# Nanobody design against a RelE/ParE family toxin

The target is a type II toxin-antitoxin system RelE/ParE family toxin from Nocardiopsis.

Target sequence: MYKVDFDDVAKEQLRELPEHLRPPLAALMDLLELQPWSGAPYNRARPDANIRVHSLGEESQCSVIYLIVDHLELVEILRIIWVD

Starting nanobody, numbered sequentially along the chain: EVQLVESGGGLVQPGGSLRLSCAASGVTSEIVKMGWFRQAPGKGREFVATHLSYNGISRTNYADSVKGRFTISRDNAGNSVYLQMNSLRAEDTAVYYCLFVTLVRSGYNTLYPYWGQGTQVTVSS

Predicted complex (target, then binder):
Amino acid sequence: MYKVDFDDVAKEQLRELPEHLRPPLAALMDLLELQPWSGAPYNRARPDANIRVHSLGEESQCSVIYLIVDHLELVEILRIIWVD
Amino acid sequence: EVQLVESGGGLVQPGGSLRLSCAASGVTSEIVKMGWFRQAPGKGREFVATHLSYNGISRTNYADSVKGRFTISRDNAGNSVYLQMNSLRAEDTAVYYCLFVTLVRSGYNTLYPYWGQGTQVTVSS
């Protein structure tokens, strides 16, 4: 089971995240603990790369970009980016 | 159109039991998380129990305050979730909401939350 942690930039973004996006983010964190490779590749030219993305909410309001570090069983959330 | 309908709430004495149900309709995407949250008067919405399911792997989690008393389950078709609440206490009084989170494998694999309208549970003598 992987641990999910946040980069310092992502921590700041989390503090300002709109409330309606917090439940799907919590669901994403639960999913990544069990299935870190469930996200889409950040760079479509590198489909096997360890930088992945999930979106949250309608019309992809929010993107969560994360890194998988397999040898540490770690997922690091790098950015949480949304449009208002 | 996704709609969630909770049922099974009511008035019960301390030590009693209730079984909550939540049925989803209009779901066309994979449901990866089902859960129950509750909100007591004057308080924020609080996590109660969740069931995560993805690629044949599942996991349940419970809030410490309900462990051993509440059990989350889902039907085999996967569109309904249940909460069996035993040994109810006054502090369990709240509006209970179900949450479904779906995953759409398009673009960046998007997670969508859906909430029910809530069902009242009141534990009183």

Every structure and outcome described here is computed, and none comes from a binding measurement.

Design 1. R59F is predicted to bind worse than the starting nanobody, which is our first incumbent. The binder's Arg59, in CDR2, forms salt bridges with Asp30 and Glu33 on a target helix and also rests against the target's Met1. The variant cannot be placed on the target with confidence, so its contacts are unknown. A likely explanation is that an uncharged ring offers these acidic side chains nothing to replace the positive charge.

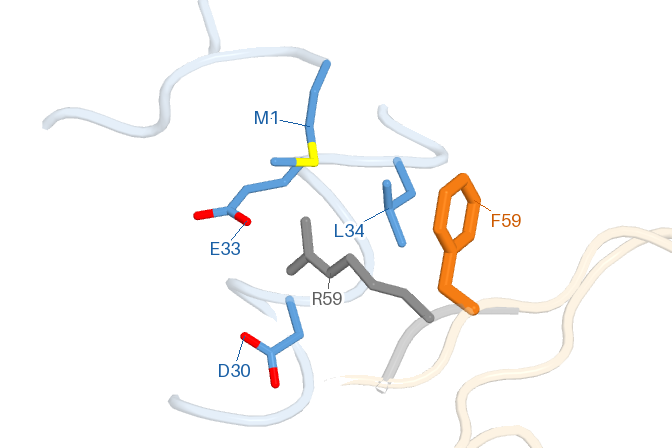
R59F beside target Met1, Asp30, Glu33 and Leu34, with the old side chain in gray, the new one in orange and the target's residues in blue. The close-ups each come from a single predicted structure, whose polar contacts are dashed; only those that persist from model to model count as bonds in the text.

Design 2. With P113F, predicted affinity decreases. In the incumbent, Pro113 of CDR3 lies against the target's helical Pro24; for the variant, no reliable binding arrangement emerges. Proline is compact and restricts the backbone, so phenylalanine may crowd this spot, loosen the loop, or both.

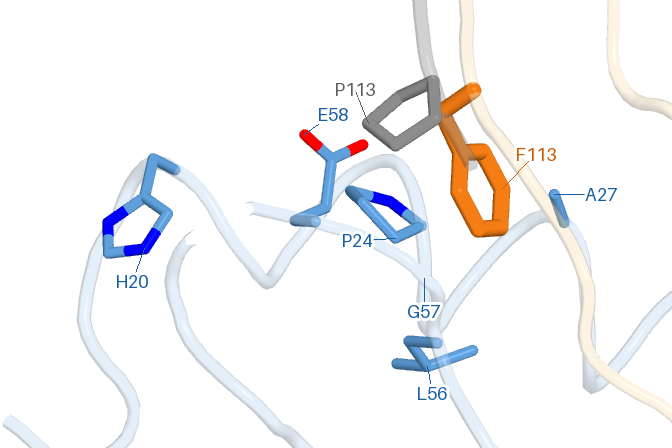
P113F with target Pro24, Ala27, Leu56 and Gly57.

Design 3. R59Y/N109V lowers predicted affinity. Besides removing the charge of the binder's Arg59, it alters Asn109 in CDR3, whose side chain hydrogen-bonds to the backbone of target Ser38 while its own backbone bonds to target His54 and Ser55. Valine has no polar side chain to reach Ser38. The modelled complex is uncertain, and we cannot divide the loss between the substitutions.

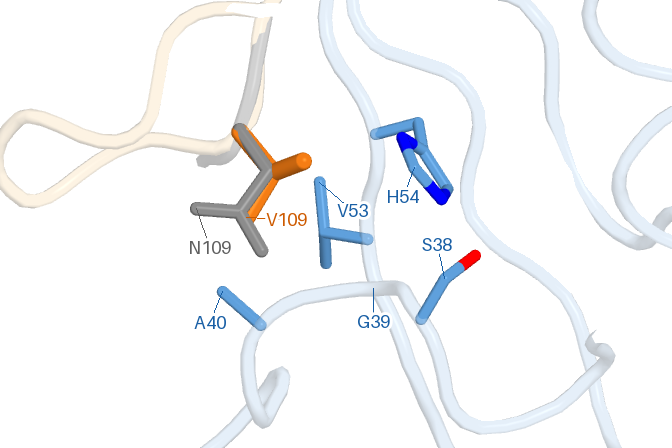
N109V near target Ser38, Gly39, Ala40 and His54.

Design 4. R59P/Y112N is predicted to bind far worse. Proline gives up the salt bridges of the binder's Arg59 and constrains the backbone, while asparagine removes the CDR3 ring that lay against the target's loop residues Gly57 and Glu58. Either could be costly, and there is no trustworthy model of the complex to show which matters more.

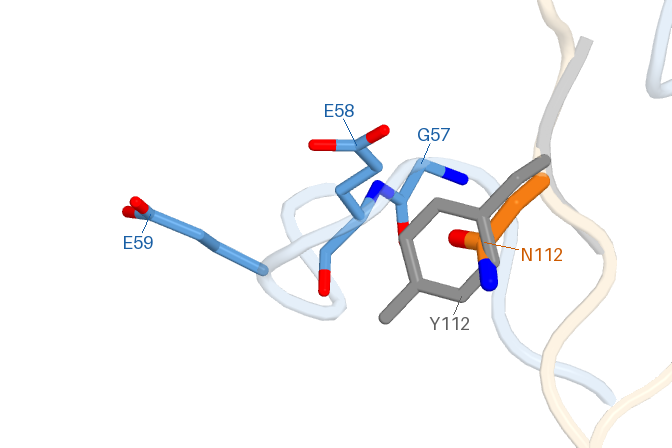
Y112N next to target Gly57, Glu58 and Glu59.

Design 5. V101I/T110N increases predicted affinity and becomes the incumbent. Both positions are in CDR3. Where Val101 touched the target's Ala27, the larger isoleucine also reaches Pro23 and Pro24 on the same helix. Thr110 simply packed against target Ser55 and Leu56, whereas asparagine hydrogen-bonds to Ser55 and to the backbone of Gly57. The binder's Leu52 loses contact with target Leu34. Broader nonpolar contact and better polar pairing are both plausible sources of the gain.

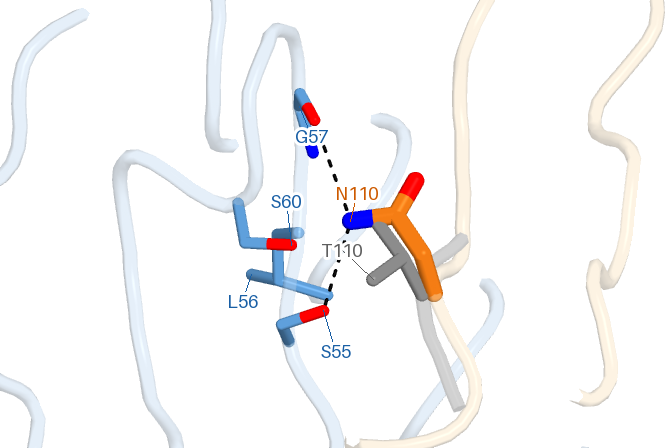
T110N among target Ser55, Leu56, Gly57 and Ser60.

Design 6. Predicted affinity increases greatly with K33F/Y112Q, and both substitutions are carried forward. In CDR1, Phe33 keeps the lysine's contact with target Ala27 but gives up its salt bridge to Asp30. In CDR3, Gln112 still lies against target Glu58 and adds a hydrogen bond to its backbone, which tyrosine did not make.

The surroundings adjust too: binder Leu52, Tyr54 and Asn110 settle against target Leu31, Ser38 and Ser55 respectively, while binder Ile101 and Tyr108 draw away from target Ala27 and His54. Neither substitution can be credited alone, but the pair shows that a design can lose a salt bridge and still be predicted to bind better.

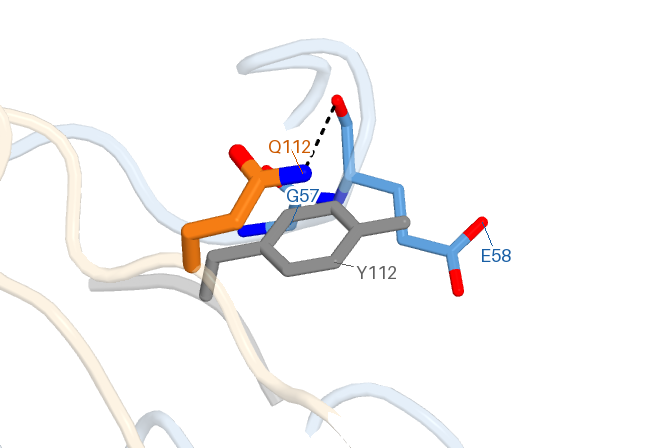
Y112Q alongside target Gly57 and Glu58.

Design 7. Y54I is predicted to bind worse than the new incumbent. Tyr54 in CDR2 spans the target's helical Leu31 and the loop residues Gln35 and Ser38. Isoleucine keeps Leu31 and Gln35 but falls short of Ser38. The binder's Asn55 gains a hydrogen bond to target Gln35, and its Leu111 a contact with target Leu31, yet these do not compensate. The reach and flat face of the ring seem to matter here.

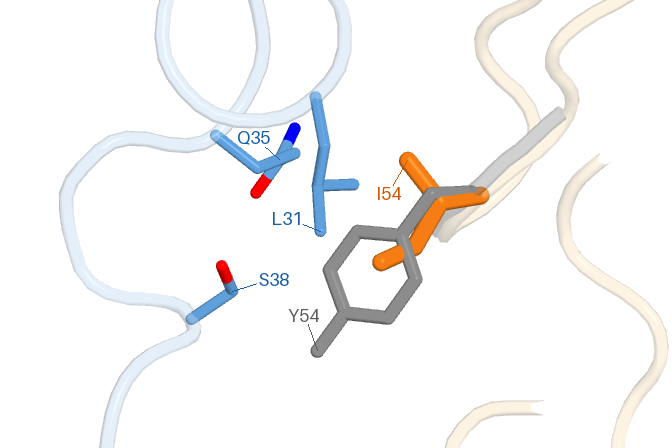
Y54I with target Leu31, Gln35 and Ser38.

Design 8. For L52I/L111G, predicted affinity decreases sharply. Leu52 in CDR2 sits against target Asp30 and Leu31. Leu111 in CDR3 packs against target Leu28 and Leu56, while its backbone hydrogen-bonds to the backbone of Ser55 and Gly57. The variant's position on the target is unresolved. Glycine removes the whole hydrophobic side chain and adds flexibility just where the two backbones pair, which could undermine both kinds of contact.

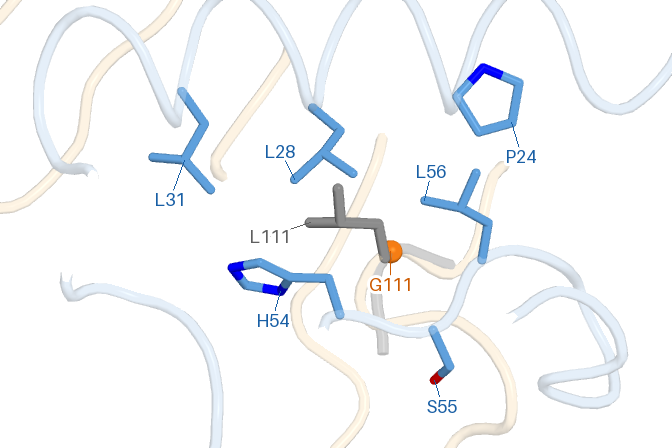
L111G, with the variant laid onto the earlier design's pose, near target Leu28, Leu31, Ser55 and Leu56.

Design 9. L52I alone is predicted to bind worse. Isoleucine touches the same target residues as leucine, Asp30 and Leu31, so the contacts do not explain the result; branching closer to the backbone may simply fit less well. The loss is smaller than in design 8, which suggests that removing the binder's Leu111 side chain did additional harm there.

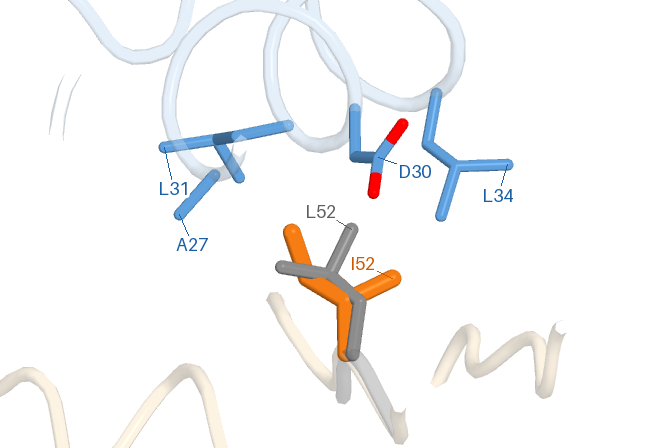
L52I facing target Ala27, Asp30, Leu31 and Leu34.

Design 10. N110Q brings a large decrease in predicted affinity. In the incumbent, the binder's Asn110 nestles against target Ser55 and Ser60, hydrogen-bonding to both and to the backbone of Leu56 and Gly57. Glutamine retains only the bond to Gly57. It has the same amide group on a chain longer by one methylene, so the likely problem is geometry: the longer side chain no longer fits against the serines.

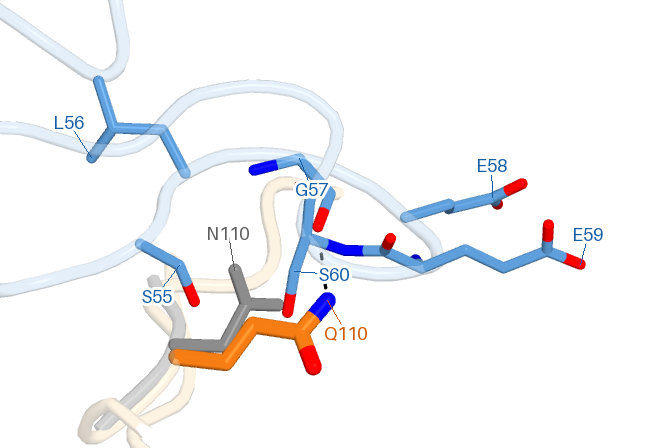
N110Q amid target Ser55, Leu56, Gly57 and Ser60.

Design 11. F33W/Y108H leaves predicted affinity about the same, and the incumbent stays. Trp33 keeps the contact with target Ala27 and adds packing and a hydrogen bond at Asp30. In CDR3, His108 does what tyrosine did, resting on the target's strand residue Val53 and pairing its backbone with Ser55. Binder Leu99 and Ile101 also gain contacts, with target Pro23 and Ala27 respectively. Both positions appear to accept another ring, unless opposing effects cancel, and the added contacts bring no net benefit.

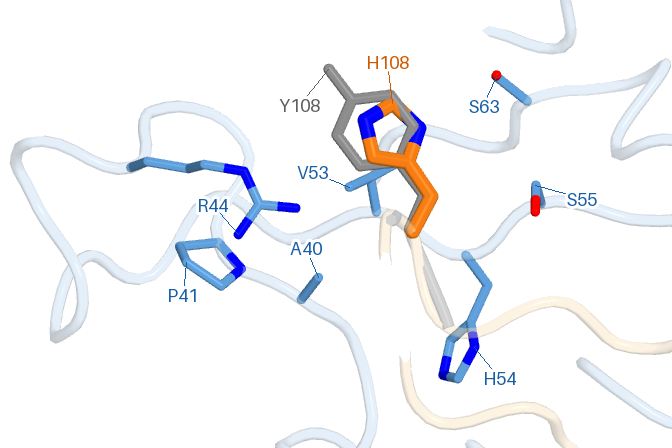
Y108H beside target Ala40, Val53, His54 and Ser55.

Design 12. I57Y is predicted to bind better and takes over as the incumbent. Ile57 in CDR2 touched only the target's Leu34. Tyrosine keeps that contact and extends to Gln35, and the binder's nearby Asn55 now hydrogen-bonds to Gln35 as well. This substitution is made alone, so the gain belongs to it. A broad ring with a polar tip probably suits a surface where a hydrophobic helix residue adjoins a polar loop residue.

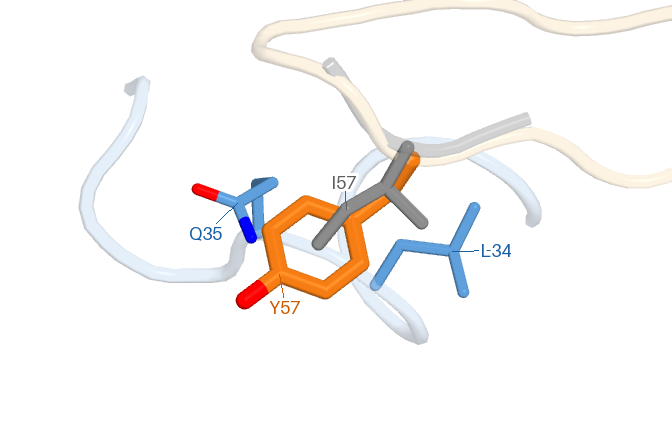
I57Y against target Leu34 and Gln35.

Design 13. L52E/Y108Q is predicted to bind much worse, and the calculation settles on no dependable complex. Glutamate at binder position 52 would put a negative charge beside the target's acidic Asp30 and hydrophobic Leu31, a poor match for both. Glutamine at binder position 108 removes the ring that lay on target Val53. The charge is an obvious suspect, but neither substitution is tested separately.

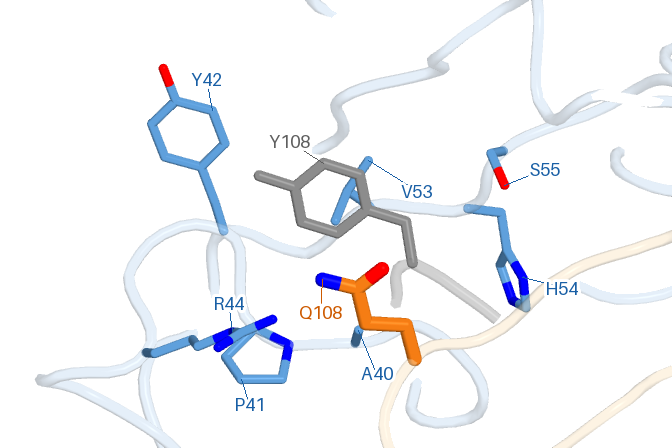
Y108Q, with the variant laid onto the earlier design's pose, near target Ala40, Val53, His54 and Ser55.

Design 14. With G107R/N110L, predicted affinity is essentially unchanged, so neither substitution is kept. Gly107 in CDR3 only grazed target Ala40; arginine packs against target Arg44, bringing like charges close together. Leu110 loses the asparagine's hydrogen bonds but packs against target Ser55, Leu56 and Ser60. Binder Arg59 and Leu111 gain packing with target Glu33 and Leu31 respectively.

Leucine resembles asparagine in length and branching, so shape may count for as much as hydrogen bonding at position 110. That would fit the result with glutamine, although compensation by Arg107 cannot be excluded.

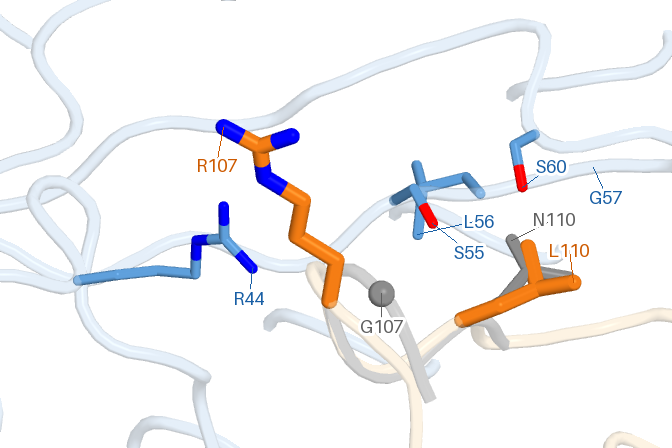
G107R/N110L with target Arg44, Ser55, Leu56 and Ser60.

Design 15. Predicted affinity decreases steeply with L52F/R59H. The binder's Phe52 keeps target Asp30 and Leu31 and adds Leu34. Its Arg59, which in the incumbent forms a salt bridge with target Glu33 and packs against Leu34, becomes a histidine that scarcely reaches Asp30.

The rest of CDR2 suffers: Tyr54 loses target Ser38, and Asn55 and Tyr57 both lose target Gln35. New CDR3 contacts with target Pro23 and Ala40 do not make up for this. The missing salt bridge, displacement of the loop by the bulkier phenylalanine, or both could be responsible.

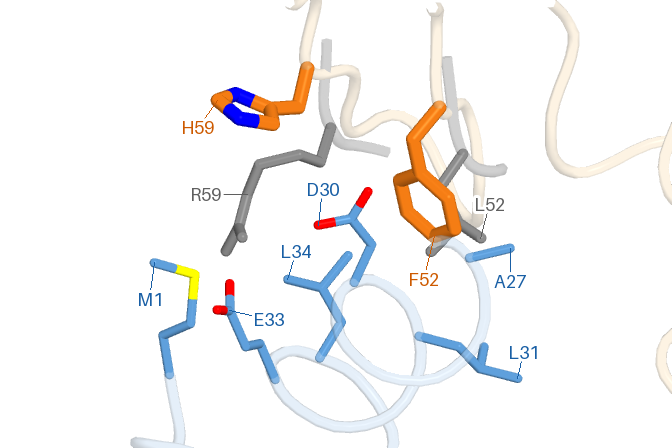
L52F/R59H opposite target Asp30, Leu31, Glu33 and Leu34.

Design 16. Q112P is predicted to bind far worse. The binder's Gln112 packs against target Glu58 and hydrogen-bonds to its backbone; with proline, the way the chains meet becomes uncertain. Proline cannot donate a hydrogen bond, and placing it directly before the binder's Pro113 may also distort the stretch of CDR3 that pairs with the target's backbone.

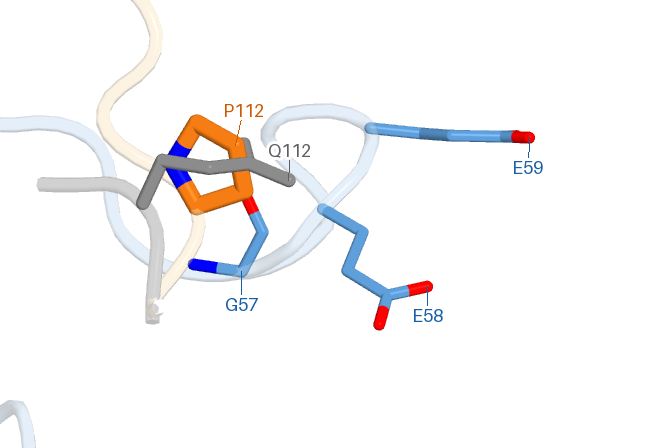
Q112P close to target Gly57, Glu58 and Glu59.

Design 17. Y108G/N110T decreases predicted affinity. Gly108 loses the tyrosine's packing on target Val53 and its backbone bond to Ser55, and merely brushes that strand, although binder Asn109 picks up a backbone bond to Ser55. Thr110, the starting residue, packs against target Ser55 and hydrogen-bonds to Ser60, but lacks the asparagine's bonds to Ser55 and to the backbone of Leu56 and Gly57. Both substitutions thin out the contacts, and both may contribute.

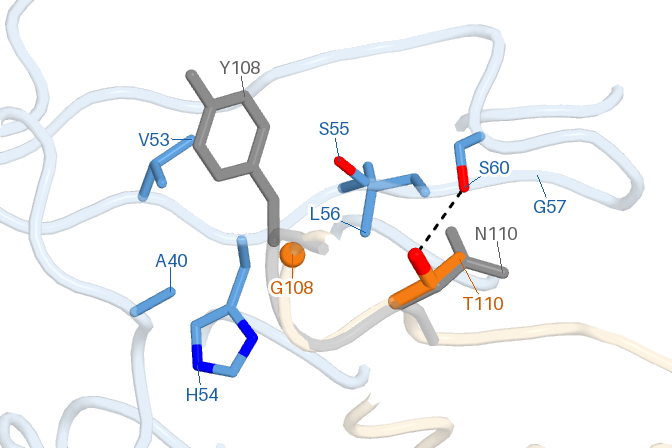
Y108G/N110T along target Val53, His54, Ser55, Gly57 and Ser60.

Design 18. F33Y/I101V is predicted to bind about as well as the incumbent, which is retained. Tyr33 extends from target Ala27 to Ala26 and Asp30. Val101 touches target Ala27 where isoleucine touched Pro24, and the binder's framework residue Phe37 loses target Pro23. This helix face seems to accept several similar side chains. The result hints that Ile101 was the lesser contributor in design 5, though the accompanying tyrosine prevents a firm conclusion.

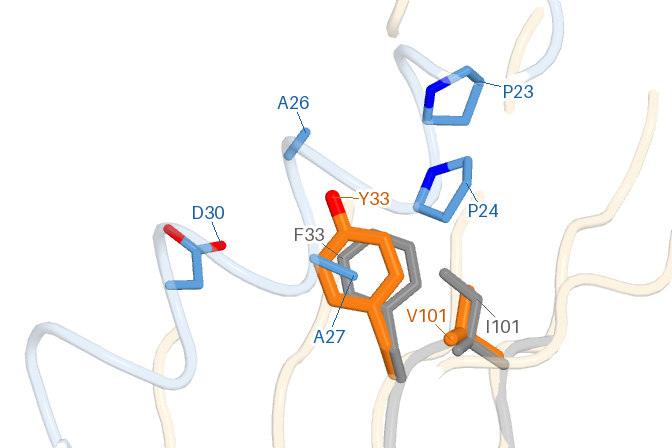
F33Y/I101V facing target Pro23, Pro24, Ala26, Ala27 and Asp30.

Design 19. Y108G/N110R causes a large drop in predicted affinity. Gly108 again makes only glancing contact with the target strand. Arg110 stretches across target Ser55, Gly57, Glu58 and Ser60 and bonds to the backbone of Gly57 and Glu58, but forms no hydrogen bond with either serine. Design 17 has the same glycine and loses less, so arginine appears less suitable than threonine. As with glutamine, the side chain is probably too long for the site.

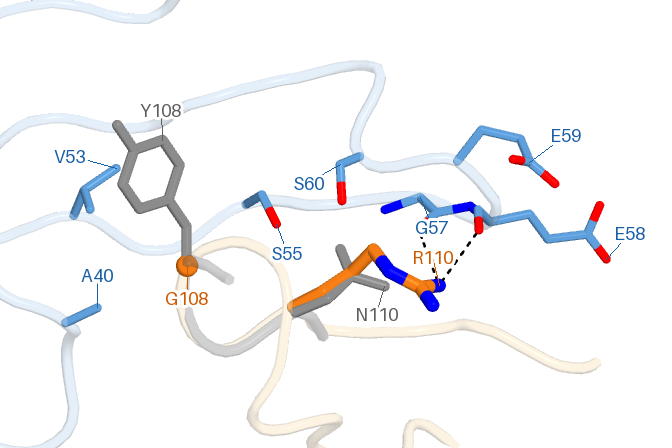
Y108G/N110R with target Val53, Ser55, Gly57, Glu58 and Ser60.

The best design overall is design 12, which carries K33F/I57Y/V101I/T110N/Y112Q. It is predicted to bind far better than the starting nanobody, and its interface is modelled with confidence.

Final sequence: EVQLVESGGGLVQPGGSLRLSCAASGVTSEIVFMGWFRQAPGKGREFVATHLSYNGYSRTNYADSVKGRFTISRDNAGNSVYLQMNSLRAEDTAVYYCLFITLVRSGYNNLQPYWGQGTQVTVSS

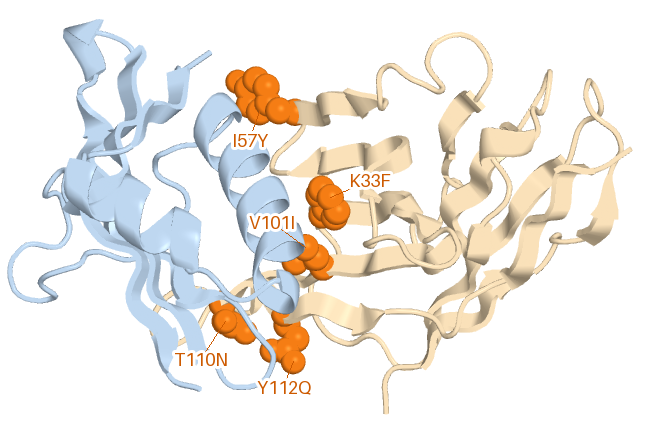
The whole final complex, with the target in pale blue, the binder in pale orange and the side chains that differ from the start as orange spheres.

What does this target want from a binder? Along its strand and loop from Val53 to Ser60, the predictions favor a CDR3 that pairs backbone to backbone and supplies closely fitting side chains. That means a ring at binder position 108 over target Val53, and leucine at 111 against target Leu28 and Leu56. Position 110 needs a compact residue, with asparagine the best supported and leucine possibly tolerated. The favored design also keeps Asn109 and Gln112 bonded to the target backbone at Ser38 and Glu58, and Pro113 against target Pro24.

Along the target surface from Pro23 to Ser38, the predictions favor leucine at binder position 52, tyrosines at 54 and 57 flanking target Gln35, and arginine at 59 facing target Glu33. Binder positions 33 and 101 look more permissive, taking an aromatic ring and a branched hydrophobic residue respectively.

The clearest things to avoid, each predicted to weaken binding on its own, are isoleucine at binder position 52 or 54, phenylalanine at 59 or 113, glutamine at 110 and proline at 112. Paired substitutions also argue, less directly, against a negative charge at 52, arginine at 110 and glycine at 108 or 111. Throughout, the predictions favor side chains of suitable length and shape over those that merely touch more of the target.